The surface this nanobody covers on the transcription factor bHLH162-like isoform X1, from Vicia villosa, consists of one face of a helix, a neighbouring strand and a little of the nearby loops. Every structure and every change in binding described here comes from computation, not measurement.

Target sequence (possibly one domain of the protein): MIKFMCCMQVISMPDRVEEATNYIKKLKINLEKMKEKKKFLLEIQRQKKLMLLKSPKIEIQQIGLTLEVVLITGLNSQFLMNETIRILNEEGVDIVNASYKVNEDTVFHSIHCQVQEEFGNESARIAERLNKLMHDY

Starting nanobody: QVQLVESGGGLVQPGGSLRLSCAASGSISSLDSIGWYRQAPGEQRESVASMFFNGLPSYADSVKGRFTISRDNAKNTVALQMNSLKPEDTAVYYCHAERILRGRPYNYWGQGTQVTVSS

Co-folded model of the target and the binder:
């Protein structure tokens, strides 16, 4: 106890309270971001069950400068991926990586992007164009 | 028309490595994507890795971190470096390309090369 308190004496008691307050604020922000991510992932799982209709689905979420695009398709989905990459490229986002997982006849494509502005219109434009692509498919 | 010829398959022990190569007869820079599919006996053909027109690779989760797709525009080839191979990677591997013209996809397939991972 005393040794631990001696180390903390380098920082005054008001400064330690301020640091703890700032840490709690950061945790709250991170918690809200994780809640948004959980909500996004639960929607992906819900749409997995709907793939019995064999219609392609898309989910898009922006958190800060990170844009995540998930395509849920049947097999032989290369055309939709090619067109999705083209739309993302035309909108000027930085496509960081892409991967996919096949579960029986359903393919889950995950595309991770970075946008230029946290409060820009990129995600809304992308969502509109990709929803039209899925609808017209 | 694009013709695709695969090479580099073979028999390897688990944990081993193989490098597949796909030679294309037409320019691969004009393709919307080029990559690799595989098919094990009794299973459907599945995508393994793709290289898109902008140079972005995409990988199946089952091979991510173990396989690396690369493109050589001067040699007009696409390669798949396969490391840490597992018995479940045993399949016929096909080179595949897609070109989209006026919204219409055209697909090209190689003849396939066998990869067997067995002790």

Numbering runs sequentially along each chain and follows no antibody scheme. At the start, the target helix, from Q78 to N89, meets all three CDRs. The target strand, from I95 to V102, meets CDR2 and the adjoining framework, partly through backbone hydrogen bonds. Each step modifies the current lead, meaning the best design so far, and is compared with it.

## Step 1: S58Y

The prediction for S58Y, in CDR2, is affinity-enhancing. The serine rests against target A98 and Y100. Tyrosine keeps both, reaches target M81, S99 and H109, and hydrogen-bonds to H109. The wider coverage probably outweighs the loss of a backbone hydrogen bond between binder Y59 and target A98. This variant becomes the current lead.

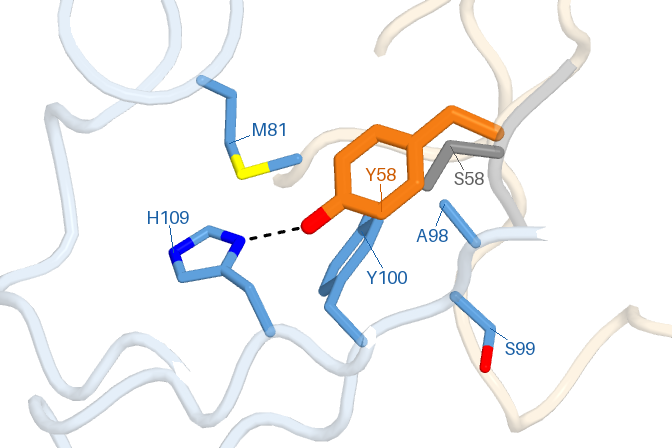
S58Y, with the old side chain in gray, the new one in orange, and target M81, A98, S99, Y100 and H109 in blue. Dashes in these pictures mark polar contacts in a single prediction; the description keeps to bonds found in a majority of the models.

## Step 2: Y59W

Under Y59W, predicted affinity moves downward. This CDR2 position pairs its backbone with that of target Y100, and it does so with either side chain. The contacts therefore leave the drop unexplained, and Y59 stays.

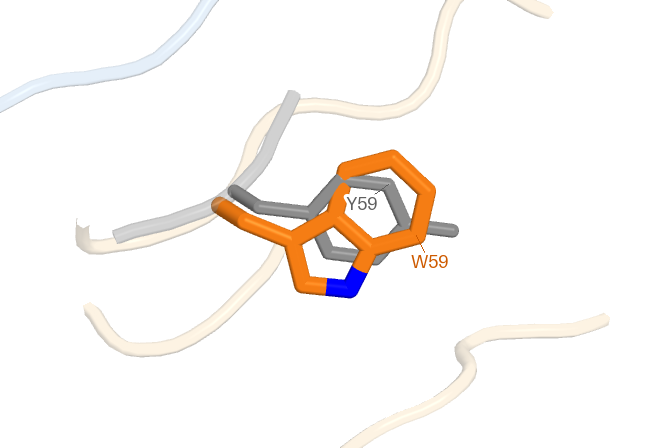
Y59W, with no target residue near enough to be drawn.

## Step 3: F53Y, N54M, P57W and P105F

With F53Y, N54M, P57W and P105F together, affinity will probably decrease sharply. In the lead, binder F53 lies against target I85, R86 and N89, binder N54 and P57 only graze the surface, and P105 in CDR3 meets target F79. The variant cannot be placed reliably on the target. Replacing two prolines with aromatics might disturb the loops, but no single mutation can be blamed, and none is kept.

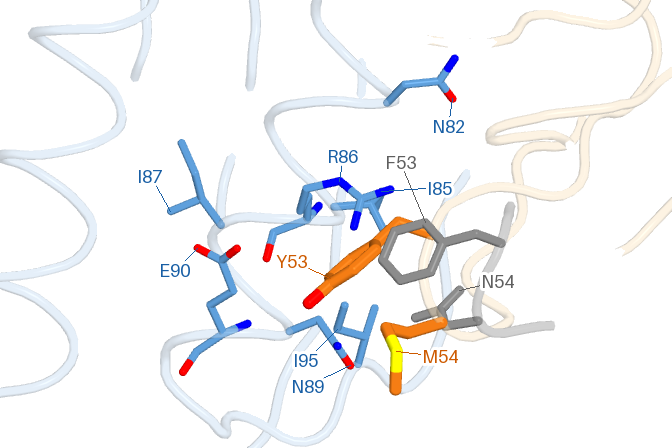
F53Y and N54M laid onto the lead's pose, near target I85, R86, N89 and I95.

## Step 4: Y58V

Y58V is modelled as strongly affinity-reducing. Valine lacks the reach and the hydroxyl that let tyrosine span target M81, the strand and H109, and no convincing complex emerges. Losing those contacts may contribute, though serine holds a pose here, so small size alone cannot be the reason. The lead keeps Y58.

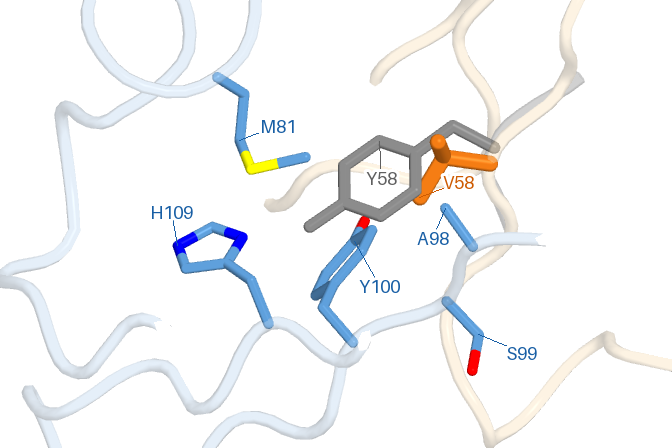
Y58V laid onto the lead's pose, beside target M81, A98, S99, Y100 and H109.

## Step 5: E98Y

Under E98Y, in CDR3, computed affinity hardly moves. Glutamate contacts target Q78 and F79 and hydrogen-bonds to N82 and the F79 backbone. Tyrosine leans on target Q78 and N82 without those bonds. Nearby, binder S33 loses its hydrogen bond to target N82, while binder D32 trades packing on N82 for a backbone hydrogen bond and no longer sits near the like-charged target E83. Gains and losses seem to cancel, and E98 stays.

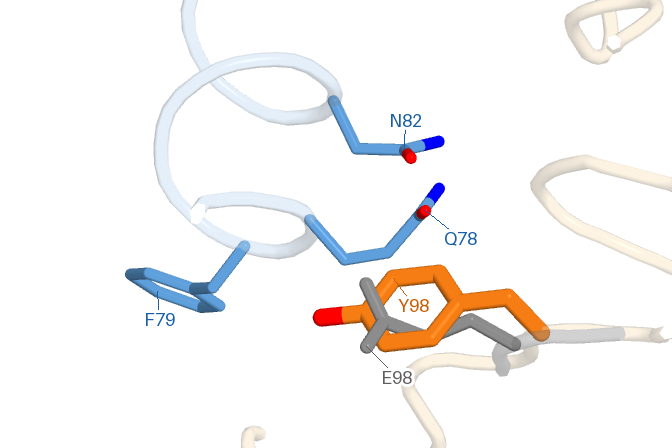
E98Y beside target Q78, F79 and N82.

## Step 6: N54V, Y58M, E98F and P105Y

If N54V, Y58M, E98F and P105Y are combined, affinity is expected to fall steeply. The variant has no dependable binding pose. Methionine cannot reproduce the tyrosine's hydrogen bond to target H109, and phenylalanine cannot make the glutamate's bonds to target F79 and N82. Disturbing the strand and helix contacts at once may be too much, but the four effects cannot be separated. The lead is unchanged.

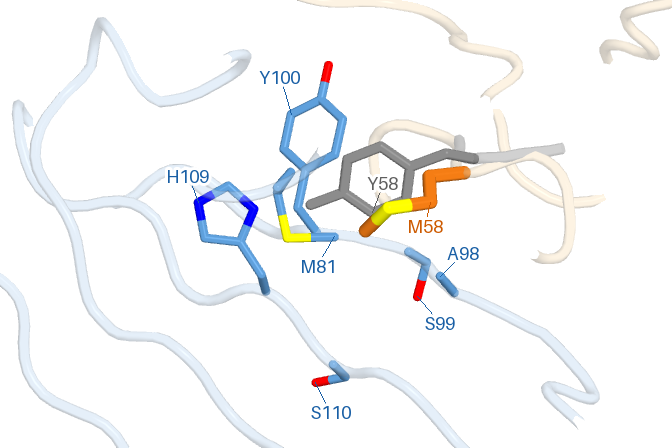
Y58M superimposed on the lead's pose, with target M81, A98, Y100 and H109 among its neighbours.

## Step 7: S50T

The predicted effect of S50T is affinity-reducing. Serine and threonine at this CDR2 position both merely brush target Q78, and binder I100 even gains a contact with target N82. Nothing in these contacts accounts for the decline. S50 is retained.

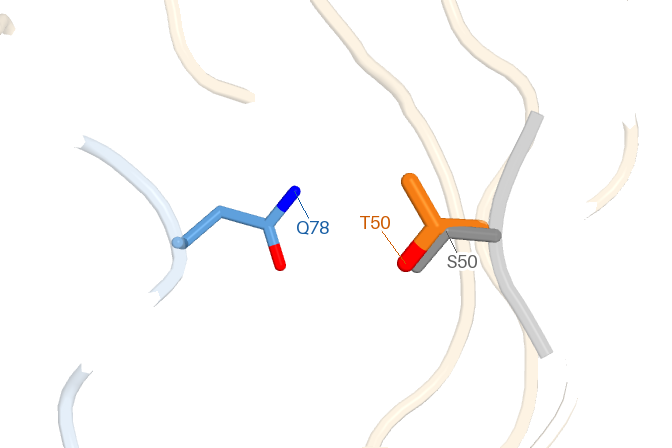
S50T next to target Q78.

## Step 8: F52T

Under F52T, modelled affinity drops a long way. The CDR2 phenylalanine sits on the target helix across M81, N82 and I85, whereas the threonine variant finds no reliable pose. A large nonpolar ring suits methionine and isoleucine neighbours, and a short polar side chain probably leaves them poorly covered. F52 stays.

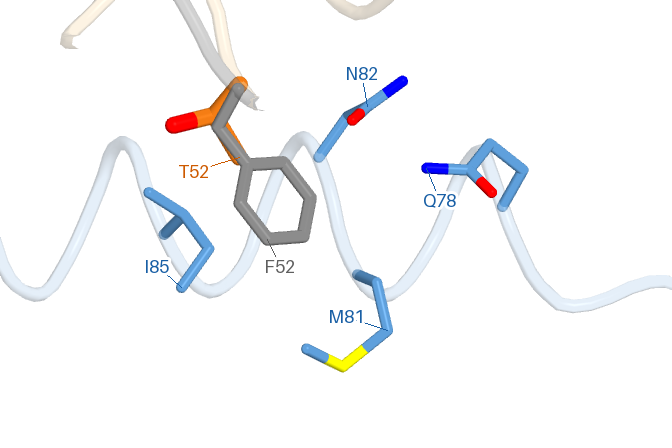
F52T laid onto the lead's pose, facing target Q78, M81, N82 and I85.

## Step 9: L31F, S33V, Y58V and L101R

With L31F, S33V, Y58V and L101R, affinity is expected to decrease greatly. Binder L31 and L101 have no consistent target contact in the lead, but S33V removes a CDR1 hydroxyl where the binder hydrogen-bonds to target Q78 and N82. No trustworthy complex results. Y58V does that by itself in step 4, so this discarded set says little about the other three mutations.

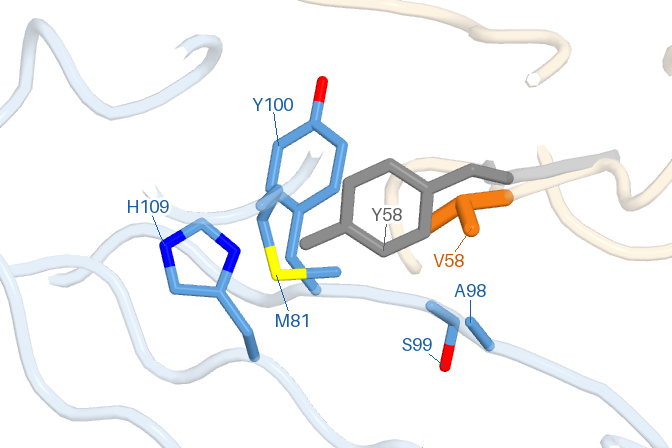
Y58V from this set, overlaid on the lead's pose near target M81, A98, S99, Y100 and H109.

## Step 10: S33R, F52L, L56V and I100L

The combination of S33R, F52L, L56V and I100L is predicted to be strongly affinity-reducing. It puts a long charged residue beside target Q78 and N82 and removes the ring over target M81 and I85. It also reshapes binder L56, which meets target I95, and binder I100, which meets target F79 and E83. The pose becomes uncertain, any of the four could contribute, and all are dropped.

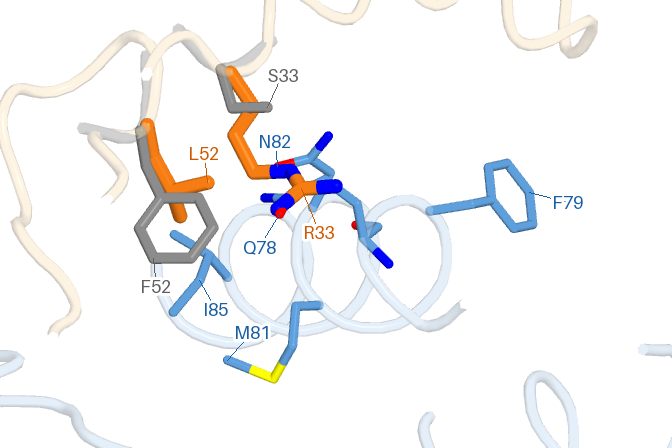
F52L and S33R overlaid on the lead's pose, against target Q78, F79, M81, N82 and I85.

## Step 11: S33M

Under S33M alone, computed affinity moves far downward. The serine hydrogen-bonds to target Q78 and N82, and with methionine the binder has no well-defined placement. The likely reading is that these two amides favor a small polar partner, although lost bonding and added bulk cannot be told apart. This also fits the sets containing S33V and S33R. S33 stays.

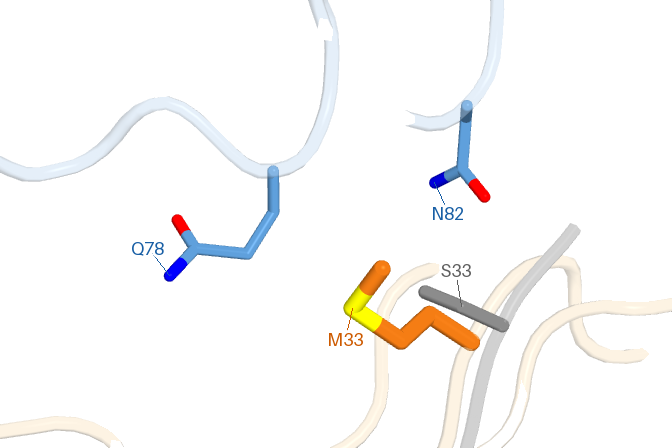
S33M beside target Q78 and N82.

## Step 12: F53Y, N54T, P57L and Y58A

With F53Y, N54T, P57L and Y58A, all in CDR2, affinity is predicted to increase. Binder Y53 stays on target R86, gives up I85 and hydrogen-bonds to N89. Binder T54 now packs against that same asparagine, while L57, like the proline, only skims target A98.

Binder A58 keeps target A98 and Y100 but loses M81, S99 and H109. Around it, binder S50 gains a hydrogen bond to target Y100, binder L56 adds target I85 and N97, and binder S47 and V48 lose backbone hydrogen bonds to Y100. The smaller residue may let CDR2 settle differently, but the credit belongs to the whole set. All four enter the current lead.

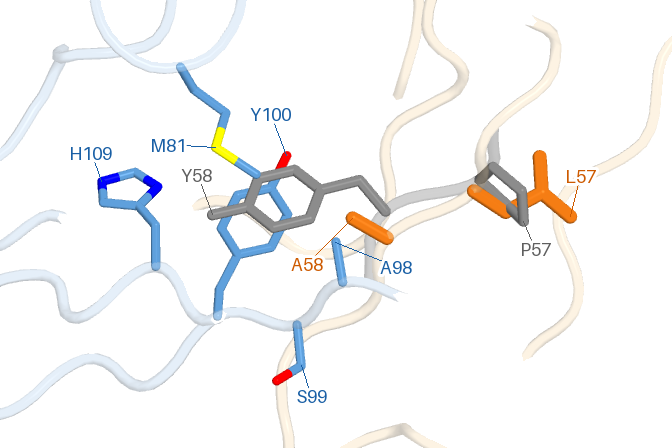
Y58A and P57L near target M81, A98, S99, Y100 and H109.

## Step 13: Y53F, L57M, A58I and E98V

Together, Y53F, L57M, A58I and E98V are modelled as affinity-reducing. Binder F53 loses the hydrogen bond to target N89, M57 makes no lasting contact, and I58 adds target S99. Binder V98 touches target Q78 but gives up the bonds to F79 and N82. Elsewhere, target N97 exchanges its contact with binder L56 for a hydrogen bond to binder K64, and binder I100 reaches target N82. The lost hydrogen bonds on the helix are a plausible cause, though none is tested alone. The lead stands.

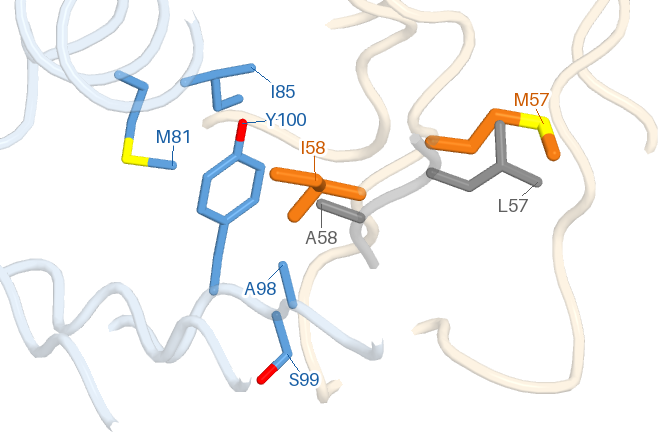
A58I and L57M near target M81, I85, A98, S99 and Y100.

## Step 14: E98Y

Under E98Y, the predicted affinity of the current lead moves upward. Tyrosine gives up the glutamate's hydrogen bonds to target F79 and N82, but lies across Q78, F79 and N82 and hydrogen-bonds to target E83. Binder framework residue Y37 gains target Q78, while binder I100 loses F79.

In step 5 the same mutation reaches neither F79 nor E83 and is about neutral. The remodelled CDR2 presumably changes how the ring meets the helix. Y98 is carried forward.

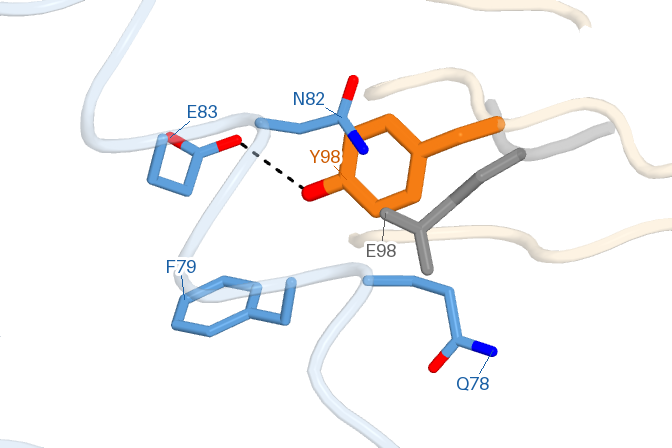
E98Y against target Q78, F79, N82 and E83.

## Step 15: L56Q

With L56Q, affinity is expected to decrease. This CDR2 leucine bridges target I85 on the helix and I95 and N97 on the strand, whereas glutamine keeps only I95. A polar amide is probably a poorer fit between two isoleucines, and L56 remains.

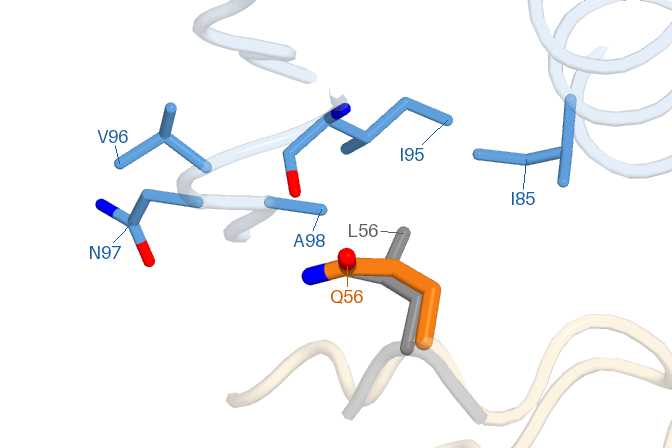
L56Q among target I85, I95, V96, N97 and A98.

## Step 16: D32W, S50M, F52G and Y53F

The prediction for D32W, S50M, F52G and Y53F is strongly affinity-reducing. In that order, they remove the charge that pairs with target R86, the serine bonded to target Y100, the ring over target M81, N82 and I85, and the hydroxyl near target N89. No credible pose remains. Step 8 suggests that losing F52 could be enough, but the individual costs are unknown. None is kept.

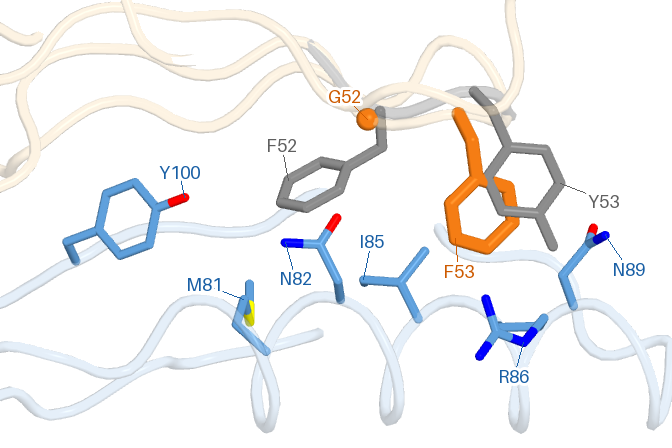
Y53F and F52G laid onto the lead's pose, with target M81, N82, I85, R86, N89 and Y100.

## Step 17: Y98S

Under Y98S, modelled affinity falls sharply. Serine makes a hydrogen bond to target N82 but loses the packing across Q78, F79 and N82 and the bond to E83. Binder Y37 also loses target Q78. A short side chain apparently cannot cover enough of this end of the helix, so Y98 stays.

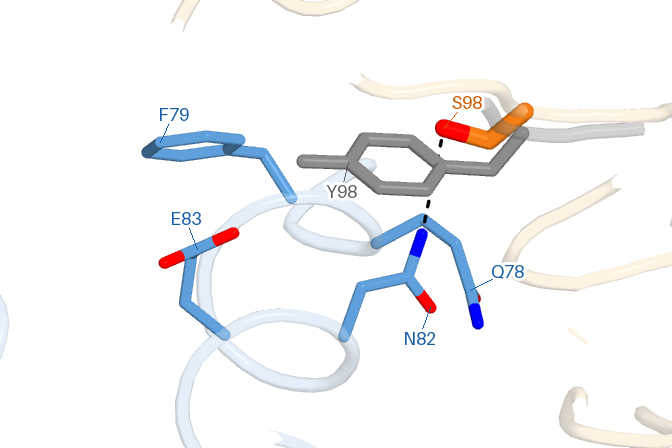
Y98S beside target Q78, F79, N82 and E83.

## Step 18: A58Y

With A58Y, affinity is predicted to decrease by a large margin. Tyrosine regains target M81 and S99 and the hydrogen bond to H109. At target Y100, binder S47 recovers a backbone hydrogen bond and binder A60 makes contact, but binder S50 loses both its hydrogen bond and its packing.

The residue that helps in step 1 thus hurts here, despite touching more of the target. It may conflict with the arrangement adopted since then, in which S50 engages Y100. A58 is retained.

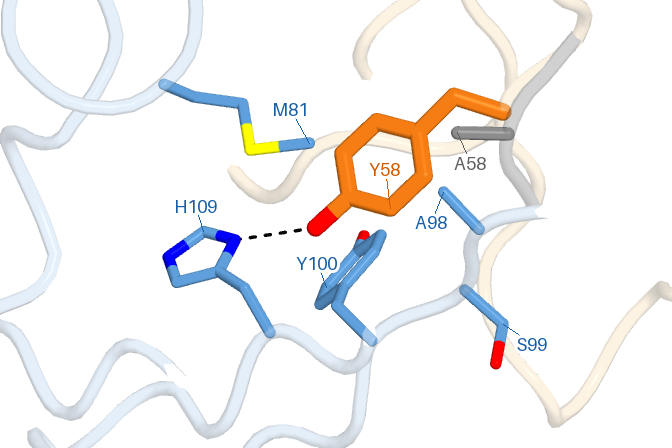
A58Y near target M81, A98, S99, Y100 and H109.

## The final design

The best design is the lead from step 14, which carries F53Y, N54T, P57L, S58A and E98Y relative to the start. It is predicted to bind far better than the starting nanobody, and its interface is modelled with confidence.

Final sequence: QVQLVESGGGLVQPGGSLRLSCAASGSISSLDSIGWYRQAPGEQRESVASMFYTGLLAYADSVKGRFTISRDNAKNTVALQMNSLKPEDTAVYYCHAYRILRGRPYNYWGQGTQVTVSS

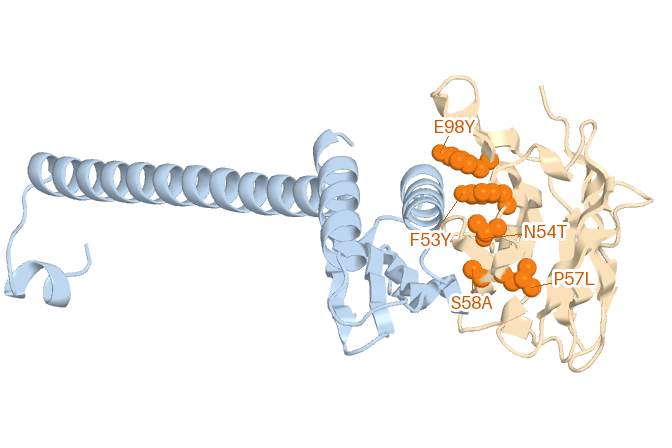
The final complex, with the target in pale blue, the binder in pale orange, and the side chains that differ from the start as orange spheres.

## What this target wants

On the helix, the predictions favor aromatic coverage with polar partners alongside. Binder F52 covers target M81, N82 and I85, a small polar S33 bonds to N82, and binder Y98 spans target Q78, F79 and N82 while bonding to E83. Binder Y53 and T54 engage target N89, and the acidic binder D32 pairs with target R86, though none of these three is tested alone.

Along the strand, they favor a hydrophobic binder L56 between target I85 and I95, with the backbones of binder Y59 and D61 paired to target Y100. In the final arrangement, the small binder residues S50 and A58 also sit against that tyrosine.

The predictions argue against losing the ring at binder position 52, adding bulk at 33, making 56 polar or shrinking 98, and against S50T and Y59W where tried. Positions 58 and 98 depend on their surroundings: with the final CDR2, the favored pairing is alanine at 58 and tyrosine at 98.